The target was an I66 family serine proteinase inhibitor from Streptomycetaceae.

Target sequence: MESGFYKIYHGGNLVGRRLNETPDLKPKAICNKTEDPDAVWVVEALSNGRYNLYAKGTPVSVPGEIDKRYPDMDLRCGNVEALIIERVDVMEWKLAPVNGKDDTYLITTGLGYEWMVPEPGKECEIMVMPLSGGETADTLFTFKPVPS

Starting minibinder sequence: MNLDVDPEKMTKEELVELAKEYIKDMKEMGGNNVAKIYRKRLKKALKEGDDKQIKLTMKDAQAFMIHKLLNQ

This is the structural model for those sequences.
């Protein structure tokens, strides 16, 4: 995947930050079925084959706890959030292609820790969970390039 | 660098002039790939006179530059 502007979809619904957010500087949720028609992402391809994802200019991460089963690995669970002012190492996402599905990916930290939509077809906050990878529709995201 | 203004509340002339400043500011961020992406988009929006795209791109670039400054 090339660096650039993209729209991200789950089941045909636009993924991104909410149209109306609180004005504070706390992390902002990433939602399935956002009402923001201008929800566009910057995808930055890294030299290590991973990606940074930016929603409305800020990097997206999971500020939750490290999975205690794998303490030496940076495997986190919880809500996917845009970090407005937080000093962090930006999460380096893996975009794993799905066989037989064009422009469709698992968004993962590895070892089956994947973006998933808890309530498909509905507006909801997206989470990273330790799921079995692959073919479930609630973990599949479509990236569509937006012309620069 | 003027990052404390709201592009949604600016006149077209103010927006165009601020956009030119942001292009310069992002160029001075060196080889940052995301800065290059936003700069390219903003230059194109200015050339085409696409006011909606200027505004949207500036808001996102503003947020990006603020985040980078706070995390130097």
């Amino acid at each position: 995947m090339e660096s650039g502007f993209y729209k991200i979809y789950h089941g045909g619904n636009l993924v991104g930050r909410r149209l109306n957010e609180t004005p504070d500087l706390k992390p902002k949720a990433i939602c399935n079925k956002t009402e923001d028609p201008d929800a566009v992402w910057v995808v930055e391809a890294l030299s290590n084959g991973r990606y940074n994802l930016y929603a409305k200019g800020t990097p997206v991460s999971v500020p939750g706890e490290i999975d205690k089963r794998y303490p030496d690995m940076d495997l986190r669970c919880g809500n996917v959030e845009a970090l407005i002012i937080e000093r962090v190492d930006v999460m380096e996402w893996k975009l794993a292609p799905v066989n037989g599905k064009d422009d469709t990916y698992l968004i993962t930290t590895g070892l089956g820790y994947e973006w998933m939509v808890p309530e498909p077809g509905k507006e909801c906050e997206i989470m990273v969970m330790p799921l079995s990878g692959g073919e479930t529709a609630d973990t599949l995201f479509t990236f569509k390039p937006v012309p620069s | 660098m003027n990052l404390d203004v709201d592009p949604e509340k600016m006149t077209k002339e103010e927006l165009v002039e601020l956009a030119k400043e942001y292009i310069k500011d992002m160029k001075e961020m060196g080889g940052n790939n995301v800065a290059k992406i936003y700069r390219k988009r903003l230059k194109k929006a200015l050339k085409e006179g696409d006011d909606k795209q200027i505004k949207l791109t500036m808001k996102d670039a503003q947020a990006f530059m603020i985040h980078k400054l706070l995390n130097q």

All structures and binding outcomes described here were computed predictions, and none was measured.

## Variant 1: H67K

In helix 3 of the binder, His67 lay against the target's Pro59, Ile84 and Ile85 and hydrogen-bonded to the backbone of its Leu83 and Glu86. With H67K made, binding was predicted to be far poorer, and the starting design remained the template. The variant could not be placed reliably on the target. A flexible, charged chain was probably a poor substitute for a flat ring on this largely nonpolar patch.

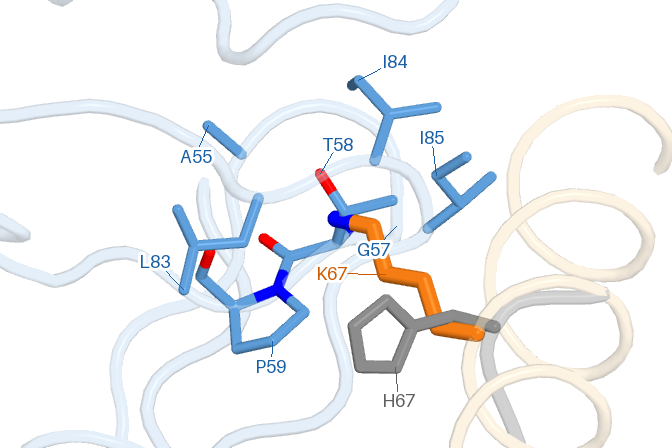
H67K overlaid on the template's pose, with the old side chain in gray, the new one in orange and target residues, including Pro59, Leu83, Ile84 and Ile85, in blue. Here and below, any dashes link polar atoms that lie close in one sampled model; only those that persist from model to model count as bonds in the text.

## Variant 2: I37Y

The binder's Ile37, in helix 2, covered the target's strand residues Ser3, Gly4, Phe5 and Val42. For I37Y, predicted binding deteriorated sharply relative to the template, and the edit was dropped. No dependable complex emerged. Tyrosine may have been too long for a spot where the helix sat close to the strands.

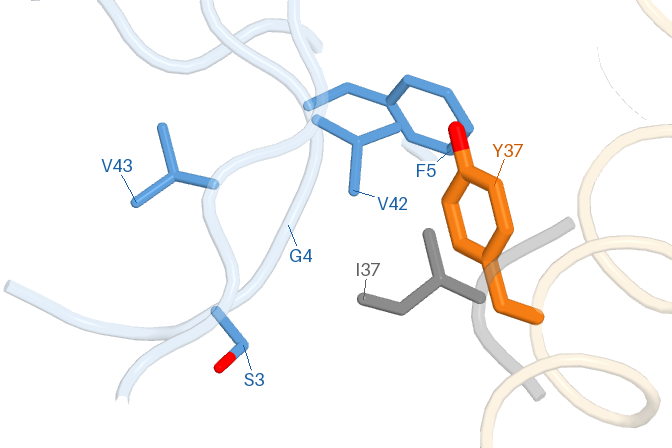
I37Y overlaid on the template's pose, beside target Ser3, Gly4, Phe5 and Val42.

## Variant 3: K52I

Lys52, in the binder's helix 3, formed a salt bridge with the target's loop residue Asp38. Judged against the template, the K52I variant's modelled hold was much looser, so lysine stayed. Ile52 found no stable partner and the binder shifted. Its Val34, Arg41 and Phe64 lost touch with target Val42, Ser148 and Tyr54, respectively, suggesting that the charge pair had helped position the whole binder.

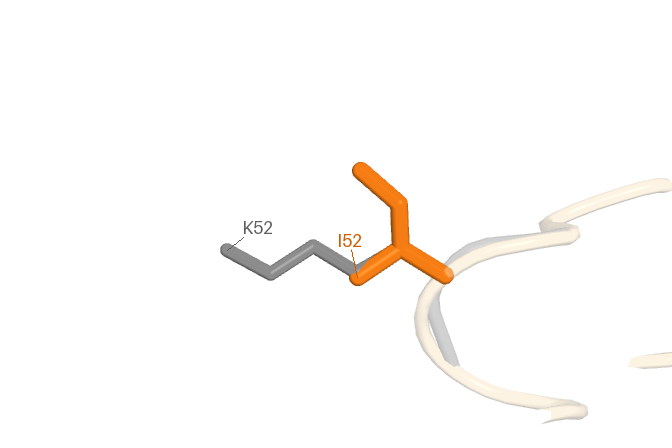
K52I with the earlier binder overlaid on the variant's pose, and no target residue near enough to be drawn.

## Variant 4: L56A/D60V

One turn apart in helix 3, the binder's Leu56 and Asp60 touched the target's Asp38 and Lys56, respectively. L56A/D60V was predicted to weaken binding greatly and was discarded. The binding mode became uncertain. Alanine offered less surface than leucine, and β-branched valine is a poorer helix former than alanine or leucine, but neither edit could be blamed individually.

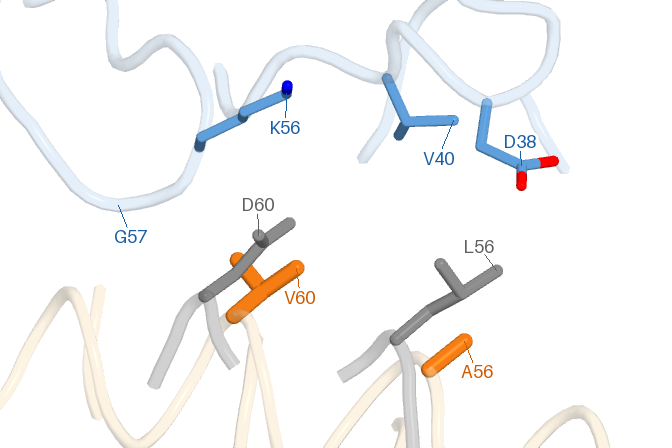
L56A/D60V near target Asp38, Val40, Lys56 and Gly57.

## Variant 5: L70A

Near the end of helix 3, the binder's Leu70 rested on the target's Ile85. The predicted effect of L70A on binding was favorable, and this variant became the template. Ala70 still reached target Ile85, although binder His67 lost its hydrogen bond to the backbone of target Leu83. A methyl group apparently sufficed here, and may have let the helix end settle more comfortably against the loop.

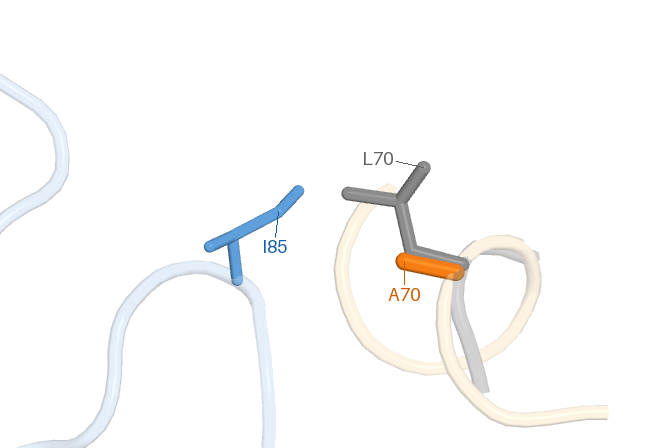
L70A beside target Ile85.

## Variant 6: K44Y

The binder's Lys44, in helix 2, touched the target's last residue, Ser148, and hydrogen-bonded to its backbone. With K44Y in place, binding was expected to be poorer, and the template was kept. Tyr44 stayed against target Ser148 but lacked the hydrogen bond. A flexible amine probably suited this polar chain end better than a rigid ring.

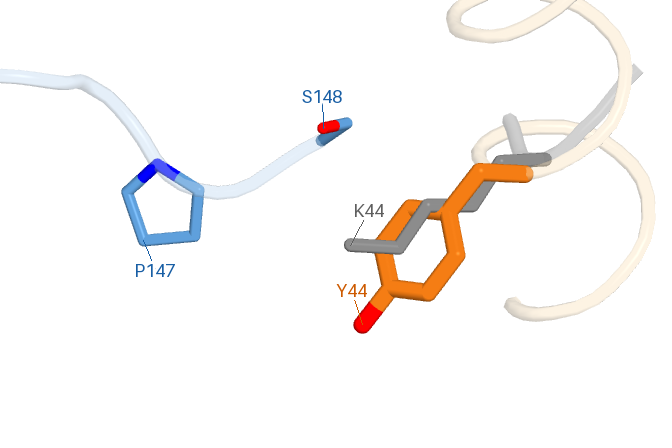
K44Y beside target Pro147 and Ser148.

## Variant 7: N71L

At the tip of helix 3, the binder's Asn71 leaned on target Arg87 and hydrogen-bonded to the backbone of target Ile85 and Arg87. Relative to the template, computed binding for N71L fell steeply, and the edit was set aside. Leu71 kept the Arg87 contact but had no polar side-chain atoms to offer the loop. Binder His67 regained its bond to the backbone of target Leu83, apparently without making up the loss.

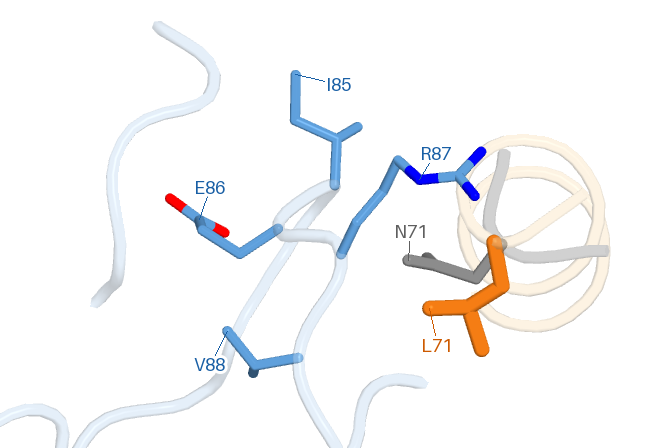
N71L beside target Ile85, Glu86, Arg87 and Val88.

## Variant 8: I66Q/N71Q

The binder's Ile66 only grazed target Ile85, while its Asn71 made the backbone bonds just described. Compared with the template, I66Q/N71Q had a far looser predicted grip and was not carried forward. Neither glutamine made lasting contact with the target. The extra methylene at position 71 may have misplaced the amide, though the change at position 66 could also have been responsible.

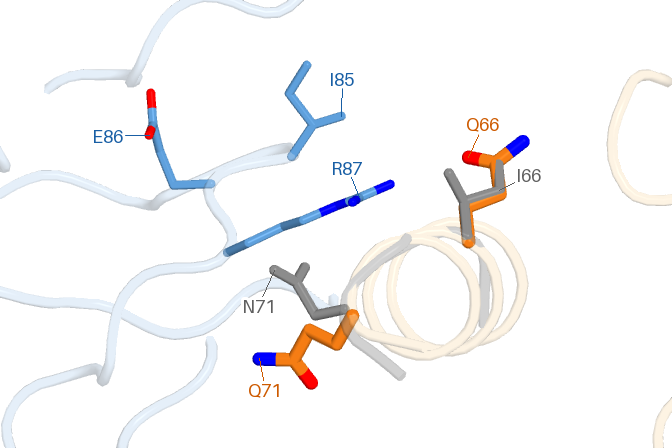
I66Q/N71Q near target Ile85, Glu86 and Arg87.

## Variant 9: A63I

Ala63, midway along the binder's helix 3, brushed the target's Lys56, Gly57 and Thr58. A63I greatly weakened modelled binding, so alanine was retained. The prediction settled on no trustworthy arrangement of the two chains. Alanine's light contact probably reflected a narrow gap, with too little room for a branched side chain.

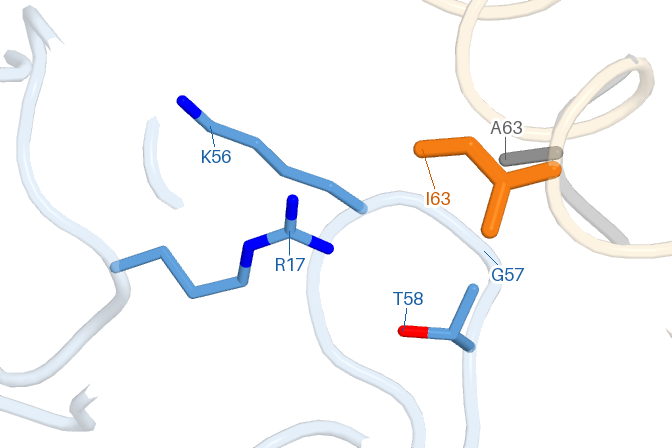
A63I overlaid on the template's pose, near target Lys56, Gly57 and Thr58.

## Variant 10: H67Y

In the current template, binder His67 lay against target Pro59 and Ile85. The effect of H67Y on binding was computed to be favorable, and the variant became the template, carrying L70A with it. Tyr67 contacted target Thr58, Pro59 and Leu83, while binder Asn71 gave up its hydrogen bond to the backbone of target Arg87. The larger uncharged ring plausibly covered this nonpolar patch better, which also fitted the earlier result with lysine.

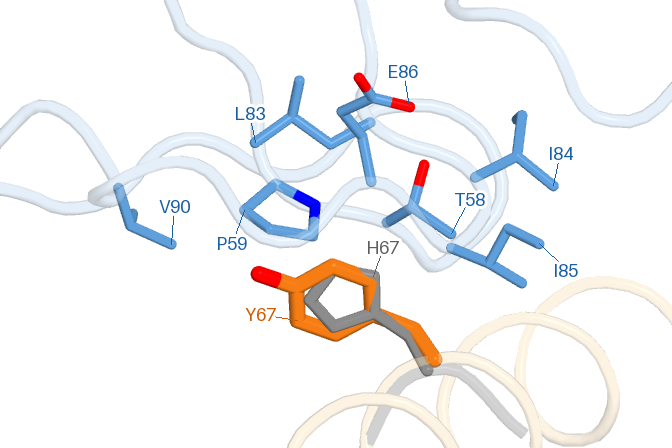
H67Y among target Thr58, Pro59, Leu83 and Ile85.

## Variant 11: Y38I/A70V

The binder's Tyr38, in helix 2, lay across target Phe5, Val42 and Gly57 and hydrogen-bonded to the Gly57 backbone, while binder Ala70 touched target Ile85. When Y38I/A70V was made, binding was predicted to be much poorer, and both edits were dropped. No credible docking was obtained. Losing the tyrosine or crowding position 70 could each have contributed, and this variant could not distinguish them.

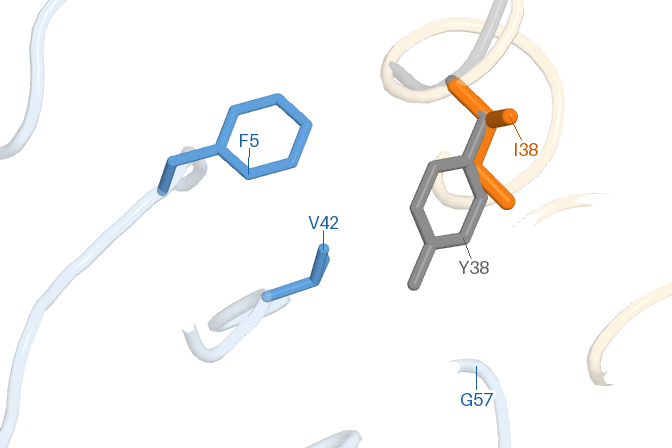
Y38I overlaid on the template's pose, beside target Phe5, Val42 and Gly57.

## Variant 12: F64V

The binder's Phe64, in helix 3, sat against target Tyr54 and Gly57. For F64V, expected binding dropped far below the template's, and phenylalanine stayed. The complex was too uncertain for new contacts to be assigned. Valine probably lacked the reach and flat face needed to lie against an aromatic ring and a glycine backbone.

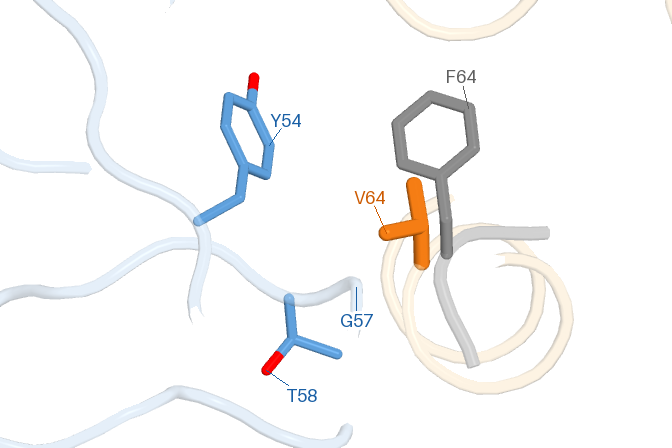
F64V overlaid on the template's pose, near target Tyr54, Gly57 and Thr58.

## Variant 13: R41V/Y67W

In helix 2, binder Arg41 touched target Phe5 and Ser148 and hydrogen-bonded to the backbone of target Pro147. Binder Tyr67 met target Thr58, Pro59 and Leu83. Judged against the template, the predicted hold of R41V/Y67W was looser, and the pair was not kept.

Val41 still touched target Phe5 and Ser148 but made no hydrogen bond, and binder Lys44 lost its bond to Ser148. Trp67 exchanged target Leu83 for Ile85 and Val90, and binder Ile37 picked up target Gly4. The cost could have come from the lost polar contacts, the bulkier ring or both.

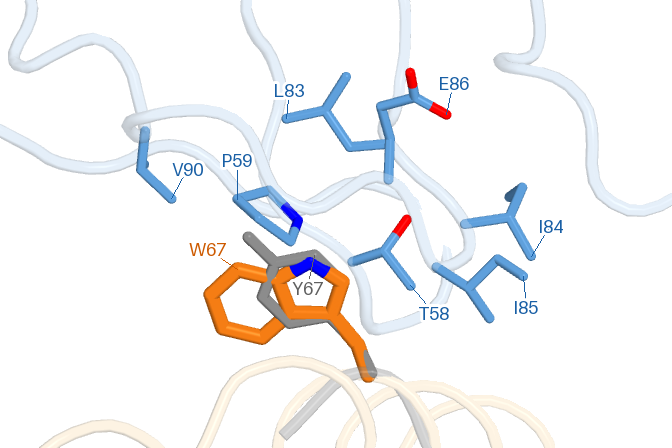
Y67W among target Thr58, Pro59, Leu83, Ile85 and Val90.

## Variant 14: D60M

The binder's Asp60 touched only target Lys56. D60M was computed to weaken binding severely, and the template stood. Yet Met60 reached target Phe5 and Val40 as well as Lys56. Binder Ile37 and Ala63 gained contact with target Gly4 and Gly57, respectively, and binder Arg41 gained a hydrogen bond to the backbone of target Val146. These added contacts did not explain the result.

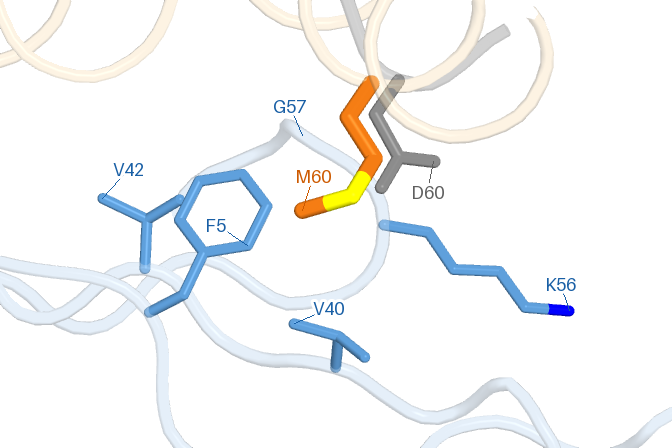
D60M among target Phe5, Val40, Val42 and Lys56.

## Variant 15: Y38I

Here the binder's Tyr38, which spanned target Phe5, Val42 and Gly57, was changed alone. The modelled effect of Y38I was strongly detrimental, and it was discarded. Again the binder could not be positioned with any certainty. Isoleucine presumably replaced neither the broad ring nor the hydrogen bond to target Gly57. This edit was enough to account for variant 11, leaving the effect of A70V unknown.

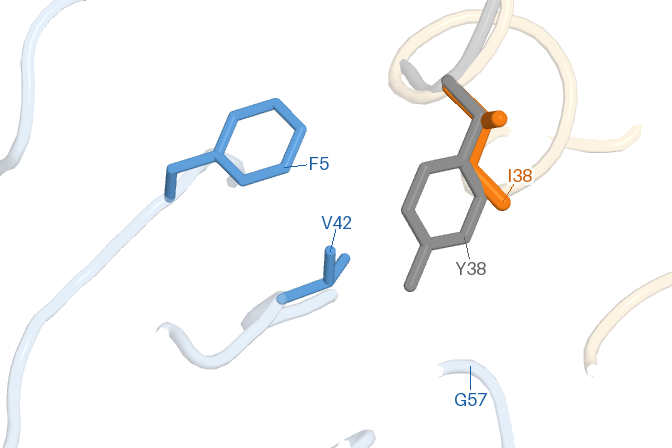
Y38I overlaid on the template's pose, with target Phe5, Val42 and Gly57.

## Variant 16: F64H

This edit returned to binder Phe64 and its contacts with target Tyr54 and Gly57. With F64H made, binding was predicted to be comparable, and the template was unchanged. His64 preserved both contacts and added a hydrogen bond to the Gly57 backbone, suggesting that a smaller flat ring could do the same job.

Elsewhere, gains and losses seemed to cancel. Binder Ile37 and Lys44 reached target Gly4 and Pro147, respectively, and the backbone of binder Ala70 bonded to target Arg87. Binder Val34 left target Val42, binder Tyr38 left target Phe5, and binder Arg41 lost its bond to target Pro147.

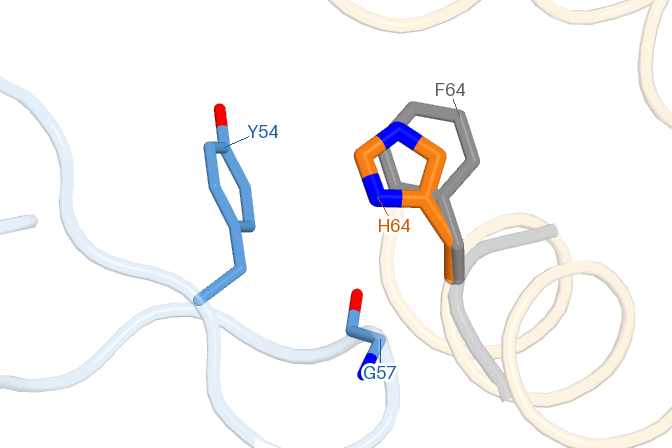
F64H beside target Tyr54 and Gly57.

## Variant 17: F64I

The binder's Phe64, lying against target Tyr54 and Gly57, was next replaced by isoleucine. Relative to the template, predicted binding for F64I deteriorated greatly, so the edit was dropped. As with valine, no reliable complex formed. Since polar histidine was tolerated and both branched aliphatic residues were not, ring shape seemed to matter more than hydrophobicity.

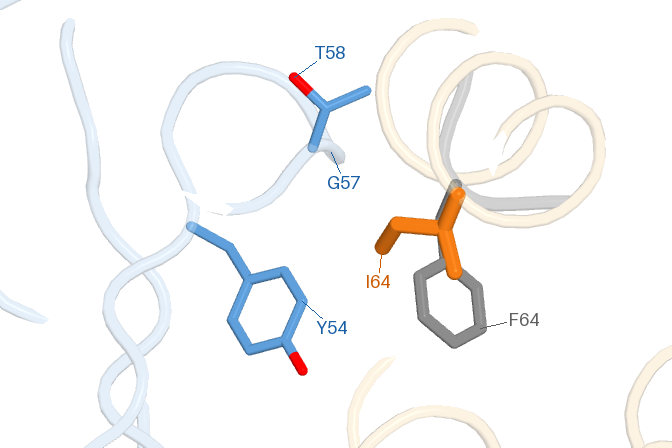
F64I overlaid on the template's pose, near target Tyr54, Gly57 and Thr58.

## Variant 18: N71F

In this template, the binder's Asn71 rested against target Arg87. The N71F variant's computed hold was looser than the template's, and asparagine was kept. Phe71 touched target Glu86 instead of Arg87. Taken with the leucine result, this suggested that the loop's charged side chains and backbone favored a small polar neighbor.

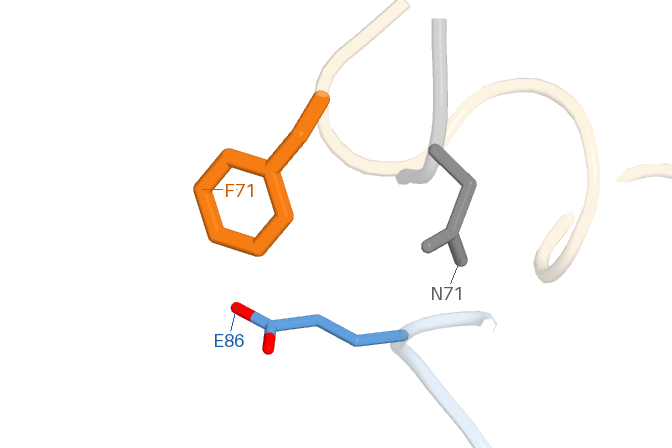
N71F beside target Glu86, with the earlier binder overlaid on the variant's pose.

## Variant 19: R41Q/D60M

Binder Arg41 touched target Phe5 and Ser148 and bonded to the backbone of target Pro147, while binder Asp60 touched target Lys56. R41Q/D60M was predicted to strengthen binding, and the variant became the template. Gln41 kept only the contact with target Phe5, and Met60 again reached target Phe5, Val40 and Lys56. Binder Ile37 gained target Gly4 and Glu44, binder Leu56 gained target Val40, and binder Val34 lost target Val42 and Glu44.

D60M alone had fared far worse on the same template, so glutamine at position 41 made the difference when methionine was present. With both positions bordering target Phe5, the shorter, neutral residue may have accommodated methionine better than arginine did. R41Q was never tried alone.

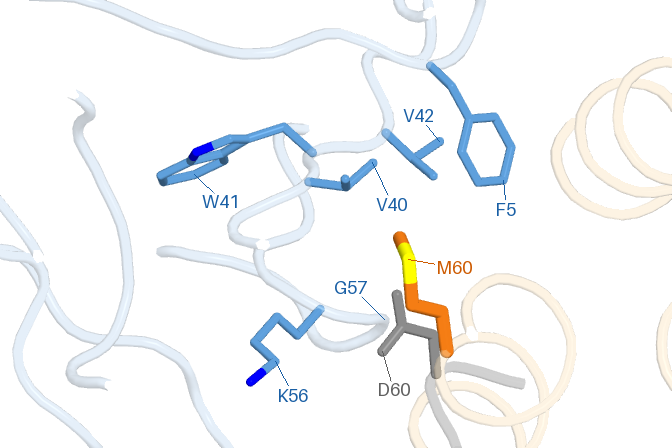
D60M among target Phe5, Val40, Val42 and Lys56.

## The final design and the target's preferences

The best design overall was variant 19, which carried R41Q/D60M/H67Y/L70A. It had a confidently modelled interface and was predicted to bind far better than the starting design.

Final sequence: MNLDVDPEKMTKEELVELAKEYIKDMKEMGGNNVAKIYRKQLKKALKEGDDKQIKLTMKMAQAFMIYKLANQ

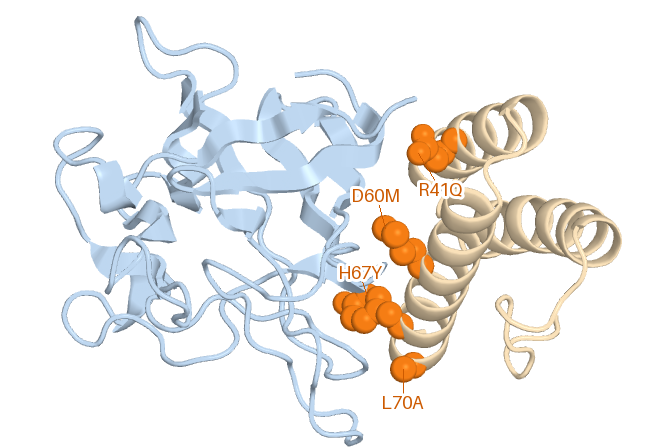
The whole final complex, with the target in pale blue, the binder in pale orange and the side chains that differ from the start as orange spheres.

The predictions favored a binder whose helices 2 and 3 covered the nonpolar surface around target Phe5, Val40 and Val42. Binder Ile37 and Tyr38 carried much of this contact, apparently needing a compact aliphatic side chain and a broad ring, respectively. Binder Met60 added to the cover, but was favored only alongside Gln41.

Further along helix 3, the predictions preferred a flat ring, phenylalanine or histidine, at binder position 64 against target Tyr54, and tyrosine at position 67 against target Pro59 and Leu83. Alanine suited binder positions 63 and 70, facing target Gly57 and Ile85. At the edges, polar residues were favored: binder Lys52 paired with target Asp38, and binder Asn71 lay beside target Arg87, bonded to the backbone of target Ile85. Binder Lys44 was preferred to tyrosine, although it no longer contacted the target in the final model.

The changes to avoid, by these predictions, were added bulk at binder positions 37 and 63, branched aliphatic residues in place of the rings at 38 and 64, lysine at 67, loss of the positive charge at 52, and hydrophobic residues at 71.